Designing a minibinder against a thiamine pyrophosphate-binding protein

The target is a thiamine pyrophosphate-binding protein from Chloroflexota, possibly a single domain of it. Its site is mostly helical, with neighboring loops and a little strand, and mixes nonpolar side chains with polar and positively charged ones.

The target's sequence is: MIHMRDAMRAVLSHRRGDVVLATETSVGAWSDVSSDVTLDLAVPAMSKGSSIALGVALAQPERRVILWDGDGSLLMNLGSIITVAGKSPANFYHIVVDNGVYAMTGGQPVPNAGNLDFQGMAKAAGYARTFEFDDLEDWTSEIGSVLEEEGPVLIVMKTVPEPTDWKVNPPPPERPLREAGRTAHQAMASEA

The starting binder, with three helices in 64 residues, is: SNDEYDAILGAILLRDPDIDYSEEVLDIVLDIIESLDTGKVDLSEEEEEELDEVFKKVYEKYFG

Predicted starting complex, target first:
């Protein structure tokens, strides 16, 4: 089982102008490790991370788009993987944090926790590549090359449940989407 | 579907290189994304028309 912030530090070490979106408990965790927040976006709505990230990936094909998605959040709109696969964004890296809890409701178990095969579901939907990790050493050694694969890539990360995963009301993000979105949008305009 | 709608919001958010729109459209999109779980964003008739025009262009580019 992987600790989320350690996995995030490994991804951060490979960042090269990537857009990073996060949902649920991933928002706070990414905020703790990220230093250049210009292209960091917290998606506030349950179930919307994958679809919003798809739109970002389509509009910004020259950049990698990395989504830290909650397992509960994805299950609330599982059909989105069909939509993603159908558009086949080569630059989309869909990381599913699989901890078996629904953090937004105080850590209630997700339906069929521990038996869900997100990798298998993404393969069947038509994702170009799928991966699953449950060990930090394997993650750290391989994630750099995984982020070079042509997407859409779905990556299951088997994580240790964190204390905030069981809280009824996780802390709000330090940078709300209105602020973060405008900053990122302006950054895209400057580089044109 | 709702996935296509949400994807259009994402495309507008991070600036599609081929589609021009005002900063007001960006502000509307940000308000909509912030409100997706909780309700509606009240838009004037002019704001709705401007947003619809941009939505149609983005839809045609990626989903049309």
């Amino acid at each position: 089982m992987i600790h989320m912030r350690d996995a995030m530090r490994a991804v951060l070490s490979h960042r090269r102008g990537d857009v990073v979106l996060a949902t649920e408990t991933s928002v706070g965790a990414w905020s703790d490790v990220s230093s250049d927040v210009t292209l960091d976006l917290a998606v506030p709505a349950m179930s919307k991370g994958s679809s919003i990230a798809l739109g970002v990936a389509l509009a910004q094909p020259e950049r990698r788009v990395i989504l830290w998605d909650g397992d509960g959040s994805l299950l609330m709109n599982l059909g989105s993987i069909i939509t993603v696969a159908g558009k086949s964004p080569a630059n989309f890296y869909h990381i599913v944090v699989d901890n078996g809890v629904y953090a937004m409701t105080g850590g209630q178990p997700v339906p069929n926790a521990g038996n869900l095969d997100f990798q298998g579901m993404a393969k069947a939907a038509g994702y170009a590549r799928t991966f699953e990790f449950d060990d930090l050493e394997d993650w750290t050694s391989e994630i750099g090359s995984v982020l070079e694969e042509e997407g859409p890539v779905l990556i299951v990360m088997k994580t240790v449940p964190e204390p905030t995963d069981w809280k009824v009301n996780p802390p709000p993000p330090e940078r709300p989407l209105r602020e973060a979105g405008r900053t990122a949008h302006q950054a895209m305009a400057s580089e044109a | 579907s709702n996935d296509e709608y949400d994807a259009i919001l994402g495309a507008i958010l991070l600036r599609d290189p081929d589609i021009d729109y005002s900063e007001e459209v960006l502000d509307i999109v940000l308000d909509i994304i912030e409100s997706l779980d909780t309700g509606k964003v009240d838009l004037s008739e002019e704001e709705e028309e401007e947003l619809d025009e941009v939505f149609k262009k983005v839809y045609e580019k990626y989903f049309g």

All structures here are computed, and every verdict on binding is a prediction drawn from a modeled interface rather than a measurement. Replacements are always in the binder.

The first variant, Asp16→Trp with Tyr62→Glu, should bind less avidly than the starting design. Trp16 reaches the target's Ala192, but Glu62, in the third helix, loses the tyrosine's packing and hydrogen bond with the target's Leu58. Binder loop residues 14 and 15 also leave the target's Met188, so either site could be responsible.

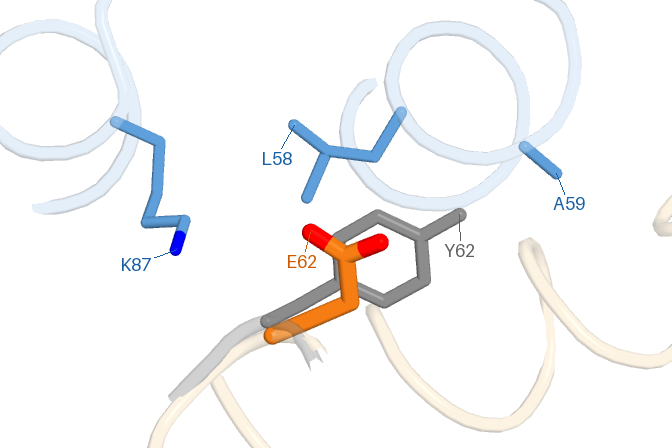
Tyr62→Glu beside the target's Leu58, Ala59 and Lys87, with the old side chain gray, the new one orange and target residues blue. These views use one predicted model apiece and draw its polar contacts as dashes; the discussion ignores those that don't recur across predictions.

For predicted binding, combining Leu13→Met, Leu14→Met, Arg15→Pro and Asp37→Asn is beneficial. Met13, ending the first helix, shifts from the target's Gly181 to Leu177. In the following loop, Met14 gives up the target's Leu41 and Ala184 but packs against Ala59 and Gln60, while Pro15 keeps the arginine's contacts. Asn37 rests on the target's Ala45 and Met46. Flexible methionines may suit this largely nonpolar surface, though no replacement is isolated. All four carry forward as the best design so far.

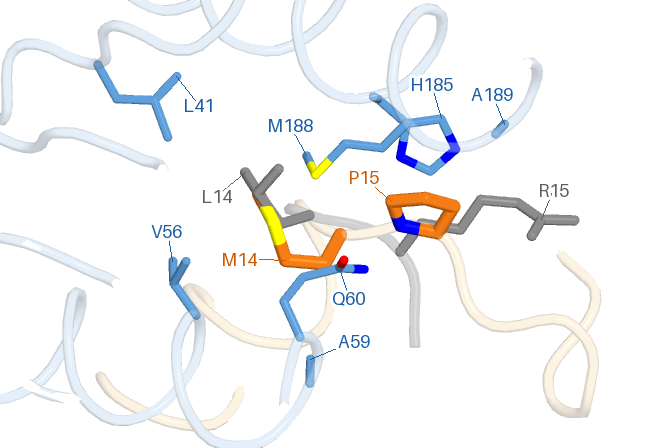
Leu14→Met and Arg15→Pro among the target's Leu41, Val56, Gln60, His185 and Met188.

With Gly10→Val, Asp27→Leu, Ile33→Thr and Tyr62→Phe, the predicted strength of binding shrinks. Val10 presses on the target's Ile52, Gly55 and Val56, which glycine only grazed, and may crowd them. In the second helix, Leu27 cannot form the aspartate's salt bridges to the target's Arg178 and Arg182, and Thr33 loses the target's Ile52. Phe62 behaves like tyrosine.

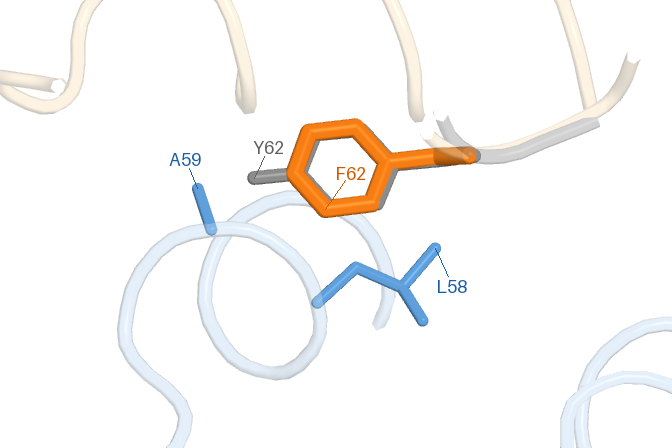
Tyr62→Phe next to the target's Leu58 and Ala59.

What Asp6→Glu and Asp16→Val produce is tighter predicted binding. Glu6, in the first helix, retains the salt bridge to the target's Lys48, and its extra methylene apparently lets it also pack against and hydrogen-bond to Ser51. Val16 only brushes the target's Ala59, but the binder's Pro17 now settles there. Both replacements join the best design so far.

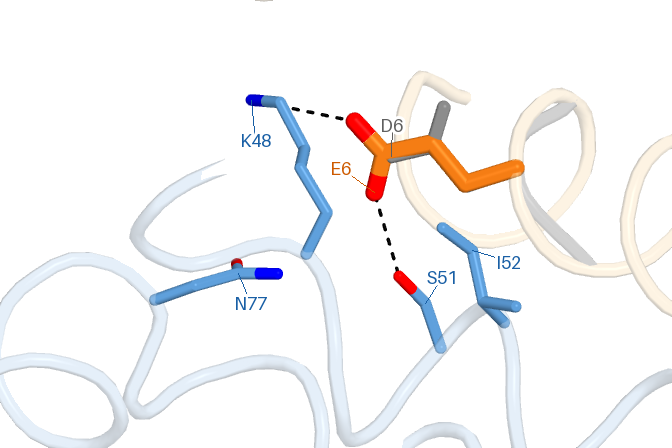
Asp6→Glu near the target's Lys48, Ser51, Ile52 and Asn77.

Relative to that design, Gly10→Asp with Glu23→Leu greatly weakens the predicted association. The variant cannot be placed reliably, so its contacts are unknown. Leucine cannot reproduce Glu23's salt bridge to the target's Arg182, and Asp10 would plausibly bury a charge against the target's nonpolar Ile52 and Val56.

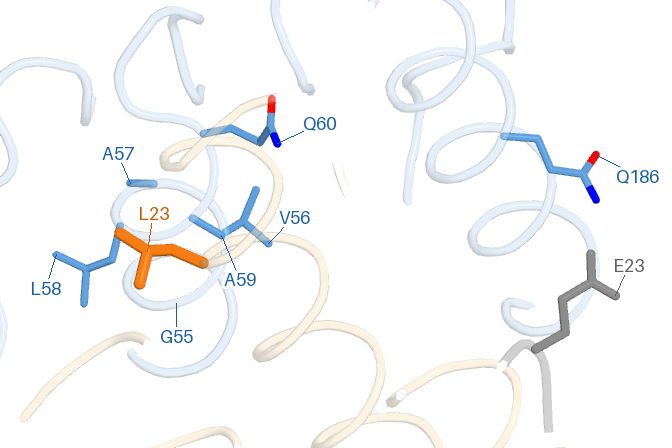
Glu23→Leu, with the variant overlaid on the earlier design's pose and the target's Gly55 to Gln60 and Gln186 drawn.

The Met13→Ser, Asn37→Ala mutant should bind less avidly than the best design so far. Serine is too short to reach the target's Leu177, probably leaving a gap where methionine lay. Ala37 still touches the target's Ala45 but loses the hydrogen bond to the Met46 backbone.

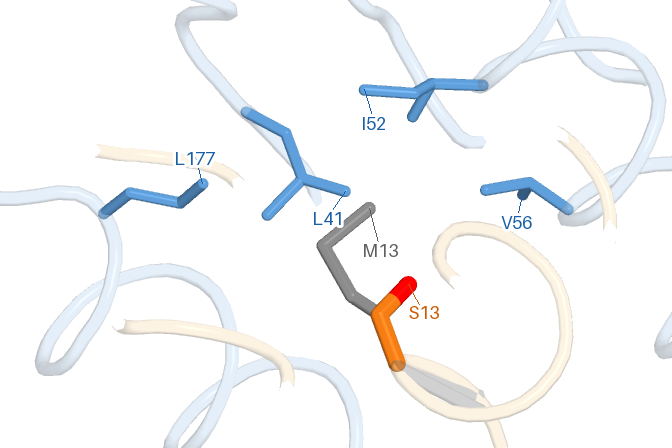
Met13→Ser facing the target's Leu41, Ile52, Val56 and Leu177.

For predicted binding, Pro15→Arg with Glu34→Ala is essentially inconsequential. Like proline, Arg15 lies against the target's His185, Met188 and Ala189 and bonds to Gln60 through its own backbone, which may explain the tolerance. Ala34 gives up a hydrogen bond to the target's Leu177 backbone at no evident net cost.

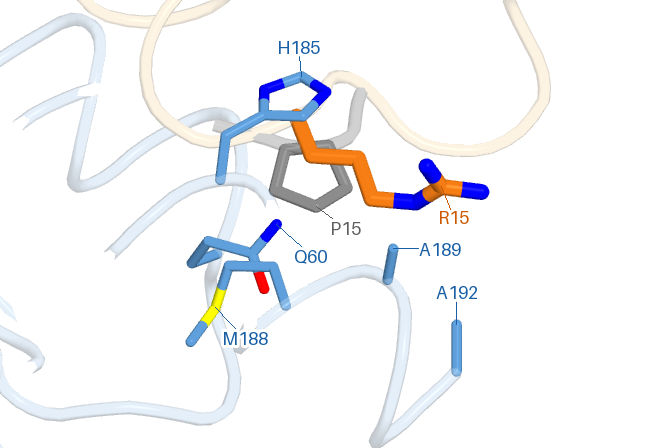
Pro15→Arg alongside the target's Gln60, His185, Met188 and Ala189.

With Tyr21→Ile, Glu23→Asp, Leu36→Ile and Tyr62→Met, predicted binding strength roughly persists. Ile21 still meets the target's His185, Ile36 its Ala45 and Lys48, and Met62 its Leu58, so other nonpolar side chains seem able to stand in. The shorter Asp23 loses the salt bridge to the target's Arg182, suggesting that position 10 was the greater problem in the Gly10→Asp, Glu23→Leu variant.

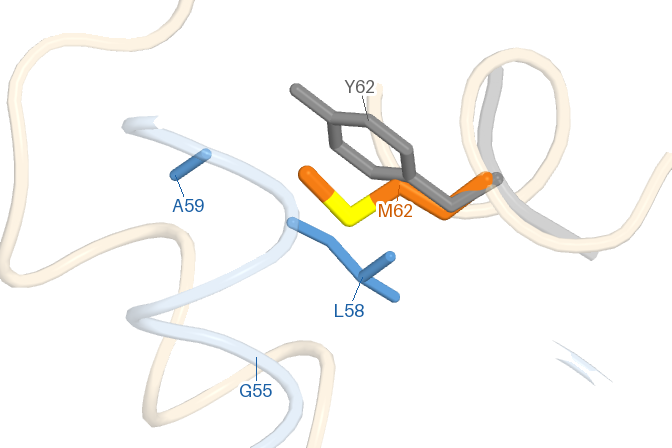
Tyr62→Met by the target's Gly55, Leu58 and Ala59.

Glu6→Tyr and Asn37→Arg produce largely unaltered predicted binding. Tyr6 trades polar bonds with the target's Lys48 and Ser51 for ring packing on Lys48 and Ile52, perhaps an even exchange. Arg37 moves from the target's Ala45 and Met46 to Pro44.

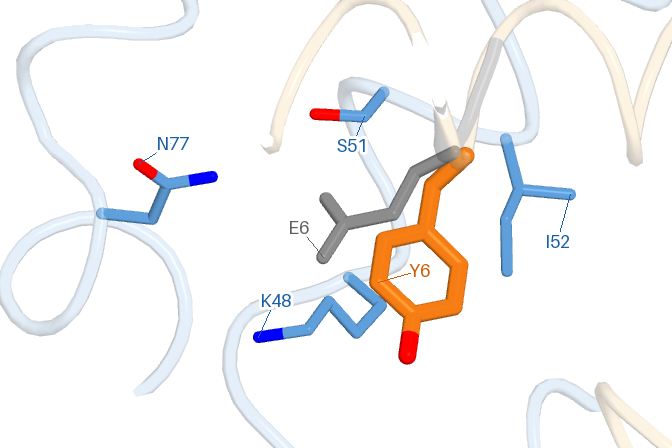
Glu6→Tyr near the target's Lys48, Ser51, Ile52 and Asn77.

Relative to the best design so far, Asp27→Ala with Asp31→Gln barely alters the predicted association. Both positions lose their salt bridges to the target's arginines, while the binder's Glu34 picks up Arg178. That may compensate, and surface salt bridges often contribute little because water competes for the charges.

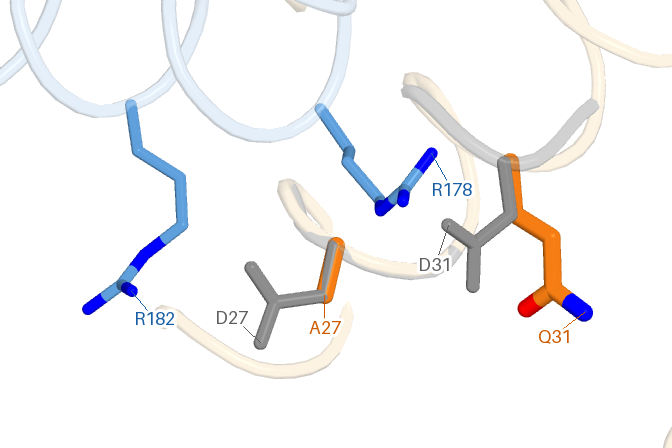
Asp27→Ala and Asp31→Gln opposite the target's Arg178 and Arg182.

The Ala7→His, Asn37→Phe mutant should bind far less avidly. Alanine, in the first helix, rested on the target's Leu54, and histidine adds contacts with Ser51 and Thr83. However, the binder's Asp3 loses its hydrogen bonds to the target's Asn77 and Thr83 and its packing on Ser80, suggesting that the ring displaces it. Phe37 stays against the target's Ala45 and Met46, without asparagine's hydrogen bond.

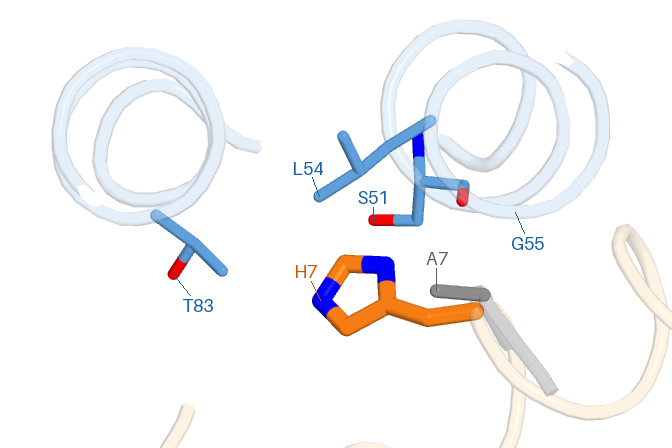
Ala7→His among the target's Ser51, Leu54, Gly55 and Thr83.

For predicted binding, Ala11→Leu with Ile12→Leu makes little difference. Leu11 extends from the target's Gly55 to Leu58 and Ala59, but the binder's Tyr62 and Phe63 each lose an interaction with Leu58, possibly canceling the gain. Position 12 scarcely meets the target either way.

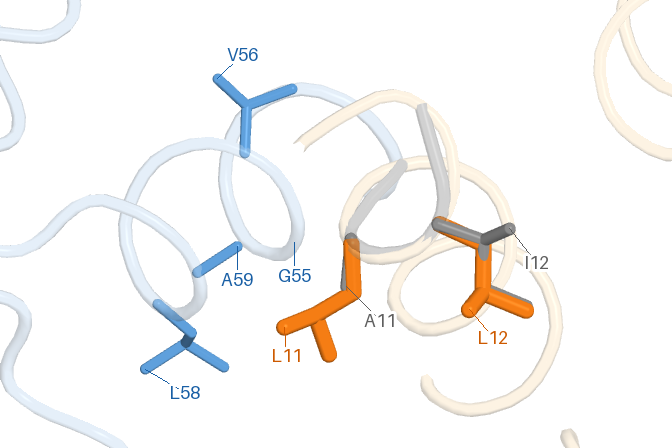
Ala11→Leu and Ile12→Leu near the target's Gly55, Val56, Leu58 and Ala59.

With Glu23→Gln, Ile33→Tyr, Asn37→Ser and Tyr62→Val, predicted binding strength falls. Tyr33 reaches the target's Ala42, Pro44 and Ile52 but leaves Leu177, as does the binder's Met13. Gln23 loses its salt bridge, and Ser37 and Val62 lose hydrogen bonds to the target's backbone. Uncovering Leu177 may matter, but so may these accumulated losses.

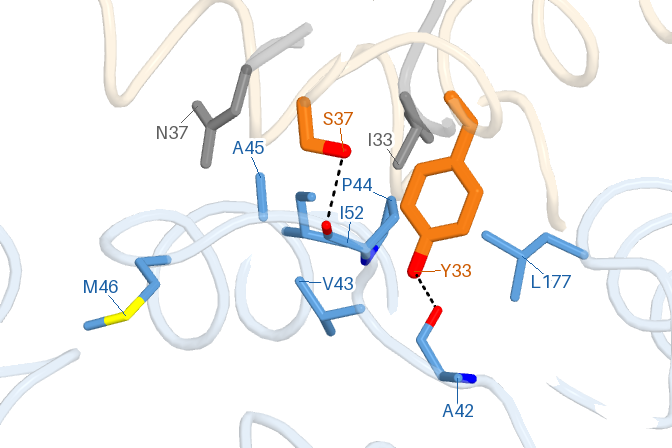
Ile33→Tyr and Asn37→Ser by the target's Ala42 to Met46, Ile52 and Leu177.

Together, Pro15→Arg, Tyr21→Gln, Leu26→Val and Glu34→Ile leave predicted binding about the same. Arg15 adds hydrogen bonds to the target's His185, which Gln21 and Val26 still touch, though Val26 no longer reaches Arg182. Ile34 packs on the target's Leu177 and Arg178, perhaps offsetting the departure of the binder's Met13 from Leu177.

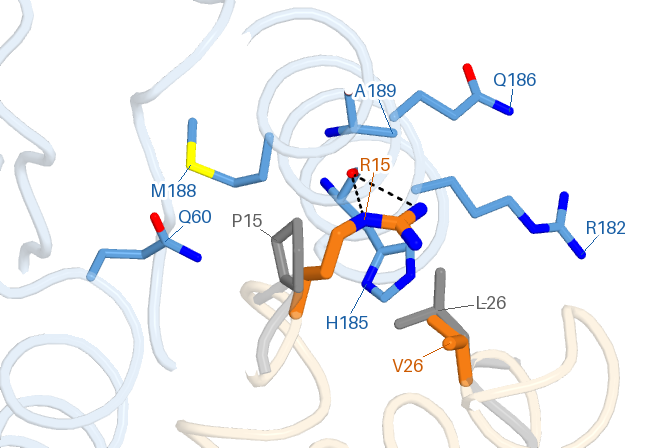
Pro15→Arg and Leu26→Val around the target's Gln60, Arg182, His185 and Met188.

Relative to the best design so far, Ala7→Tyr, Leu26→Tyr, Asp27→Gln and Ile33→Val sharply weaken the predicted association. Tyr7 hydrogen-bonds to the target's Thr83, Tyr26 to its Gly181 backbone and Gln27 to its Arg182, while Val33 keeps Leu177. Yet the binder's Asp3 loses the same contacts as with His7. The repetition points to bulk at position 7, and shows that new contacts can come at the expense of existing ones.

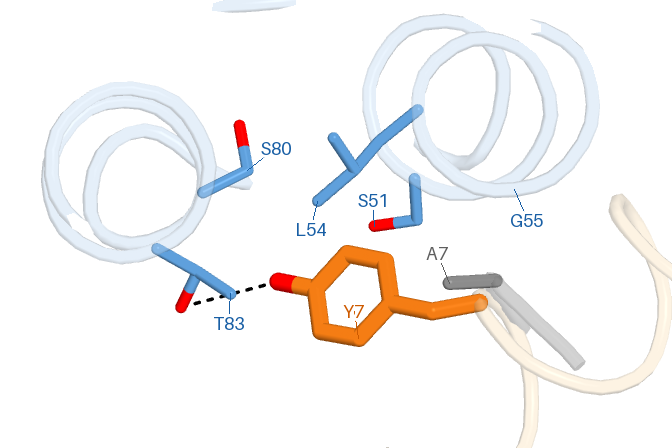
Ala7→Tyr among the target's Ser51, Leu54, Ser80 and Thr83.

The Gly10→Ser, Asp27→Glu, Ile33→Thr, Tyr62→His mutant should bind less avidly. Ser10 hydrogen-bonds to the target's Ile52 backbone, but even this small side chain may hold the helices apart. Glu27 pairs with the target's Arg182 but not Arg178, Thr33 offers its Leu177 a more polar partner, and His62 loses a hydrogen bond to its Leu58.

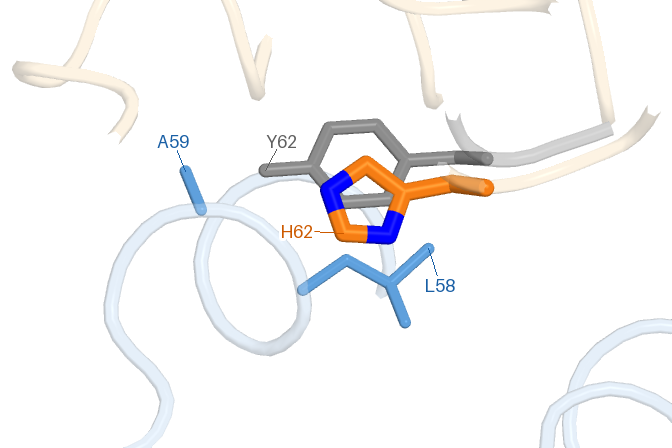
Tyr62→His next to the target's Leu58 and Ala59.

The best design overall carries Asp6→Glu, Leu13→Met, Leu14→Met, Arg15→Pro, Asp16→Val and Asp37→Asn. Its interface is modeled with confidence, and it is predicted to bind more tightly than the start.

Its sequence is: SNDEYEAILGAIMMPVPDIDYSEEVLDIVLDIIESLNTGKVDLSEEEEEELDEVFKKVYEKYFG

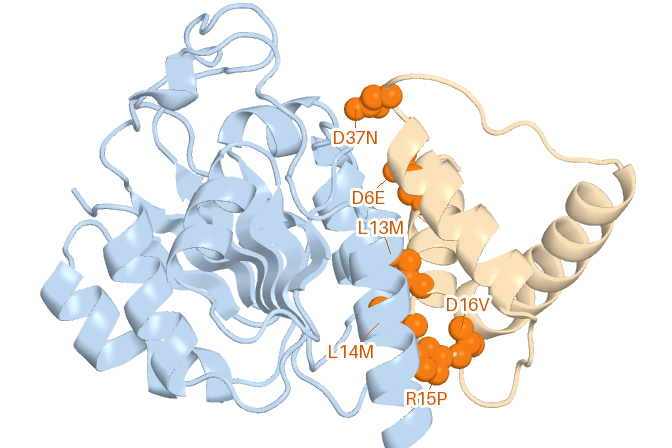
The final complex, target pale blue and binder pale orange, with side chains that differ from the start as orange spheres.

The predictions favor a first helix that lies close against this target, with Gly10 and Ala7 kept small and Asp3 free to hydrogen-bond to the target's Asn77 and Thr83. They favor nonpolar cover for the target's Leu177 from Met13, Leu30 and Ile33, and for its Val56 and Met188 from Met14. Position 6 accepts glutamate or tyrosine beside the target's Lys48, position 15 proline or arginine against its His185, and position 62 tyrosine or methionine on its Leu58. Individual acidic partners for the target's arginines appear dispensable. Since replacements always came in groups, these assignments remain inferences, but the clearest things to avoid are a ring at position 7 and any side chain, especially a charged one, at position 10.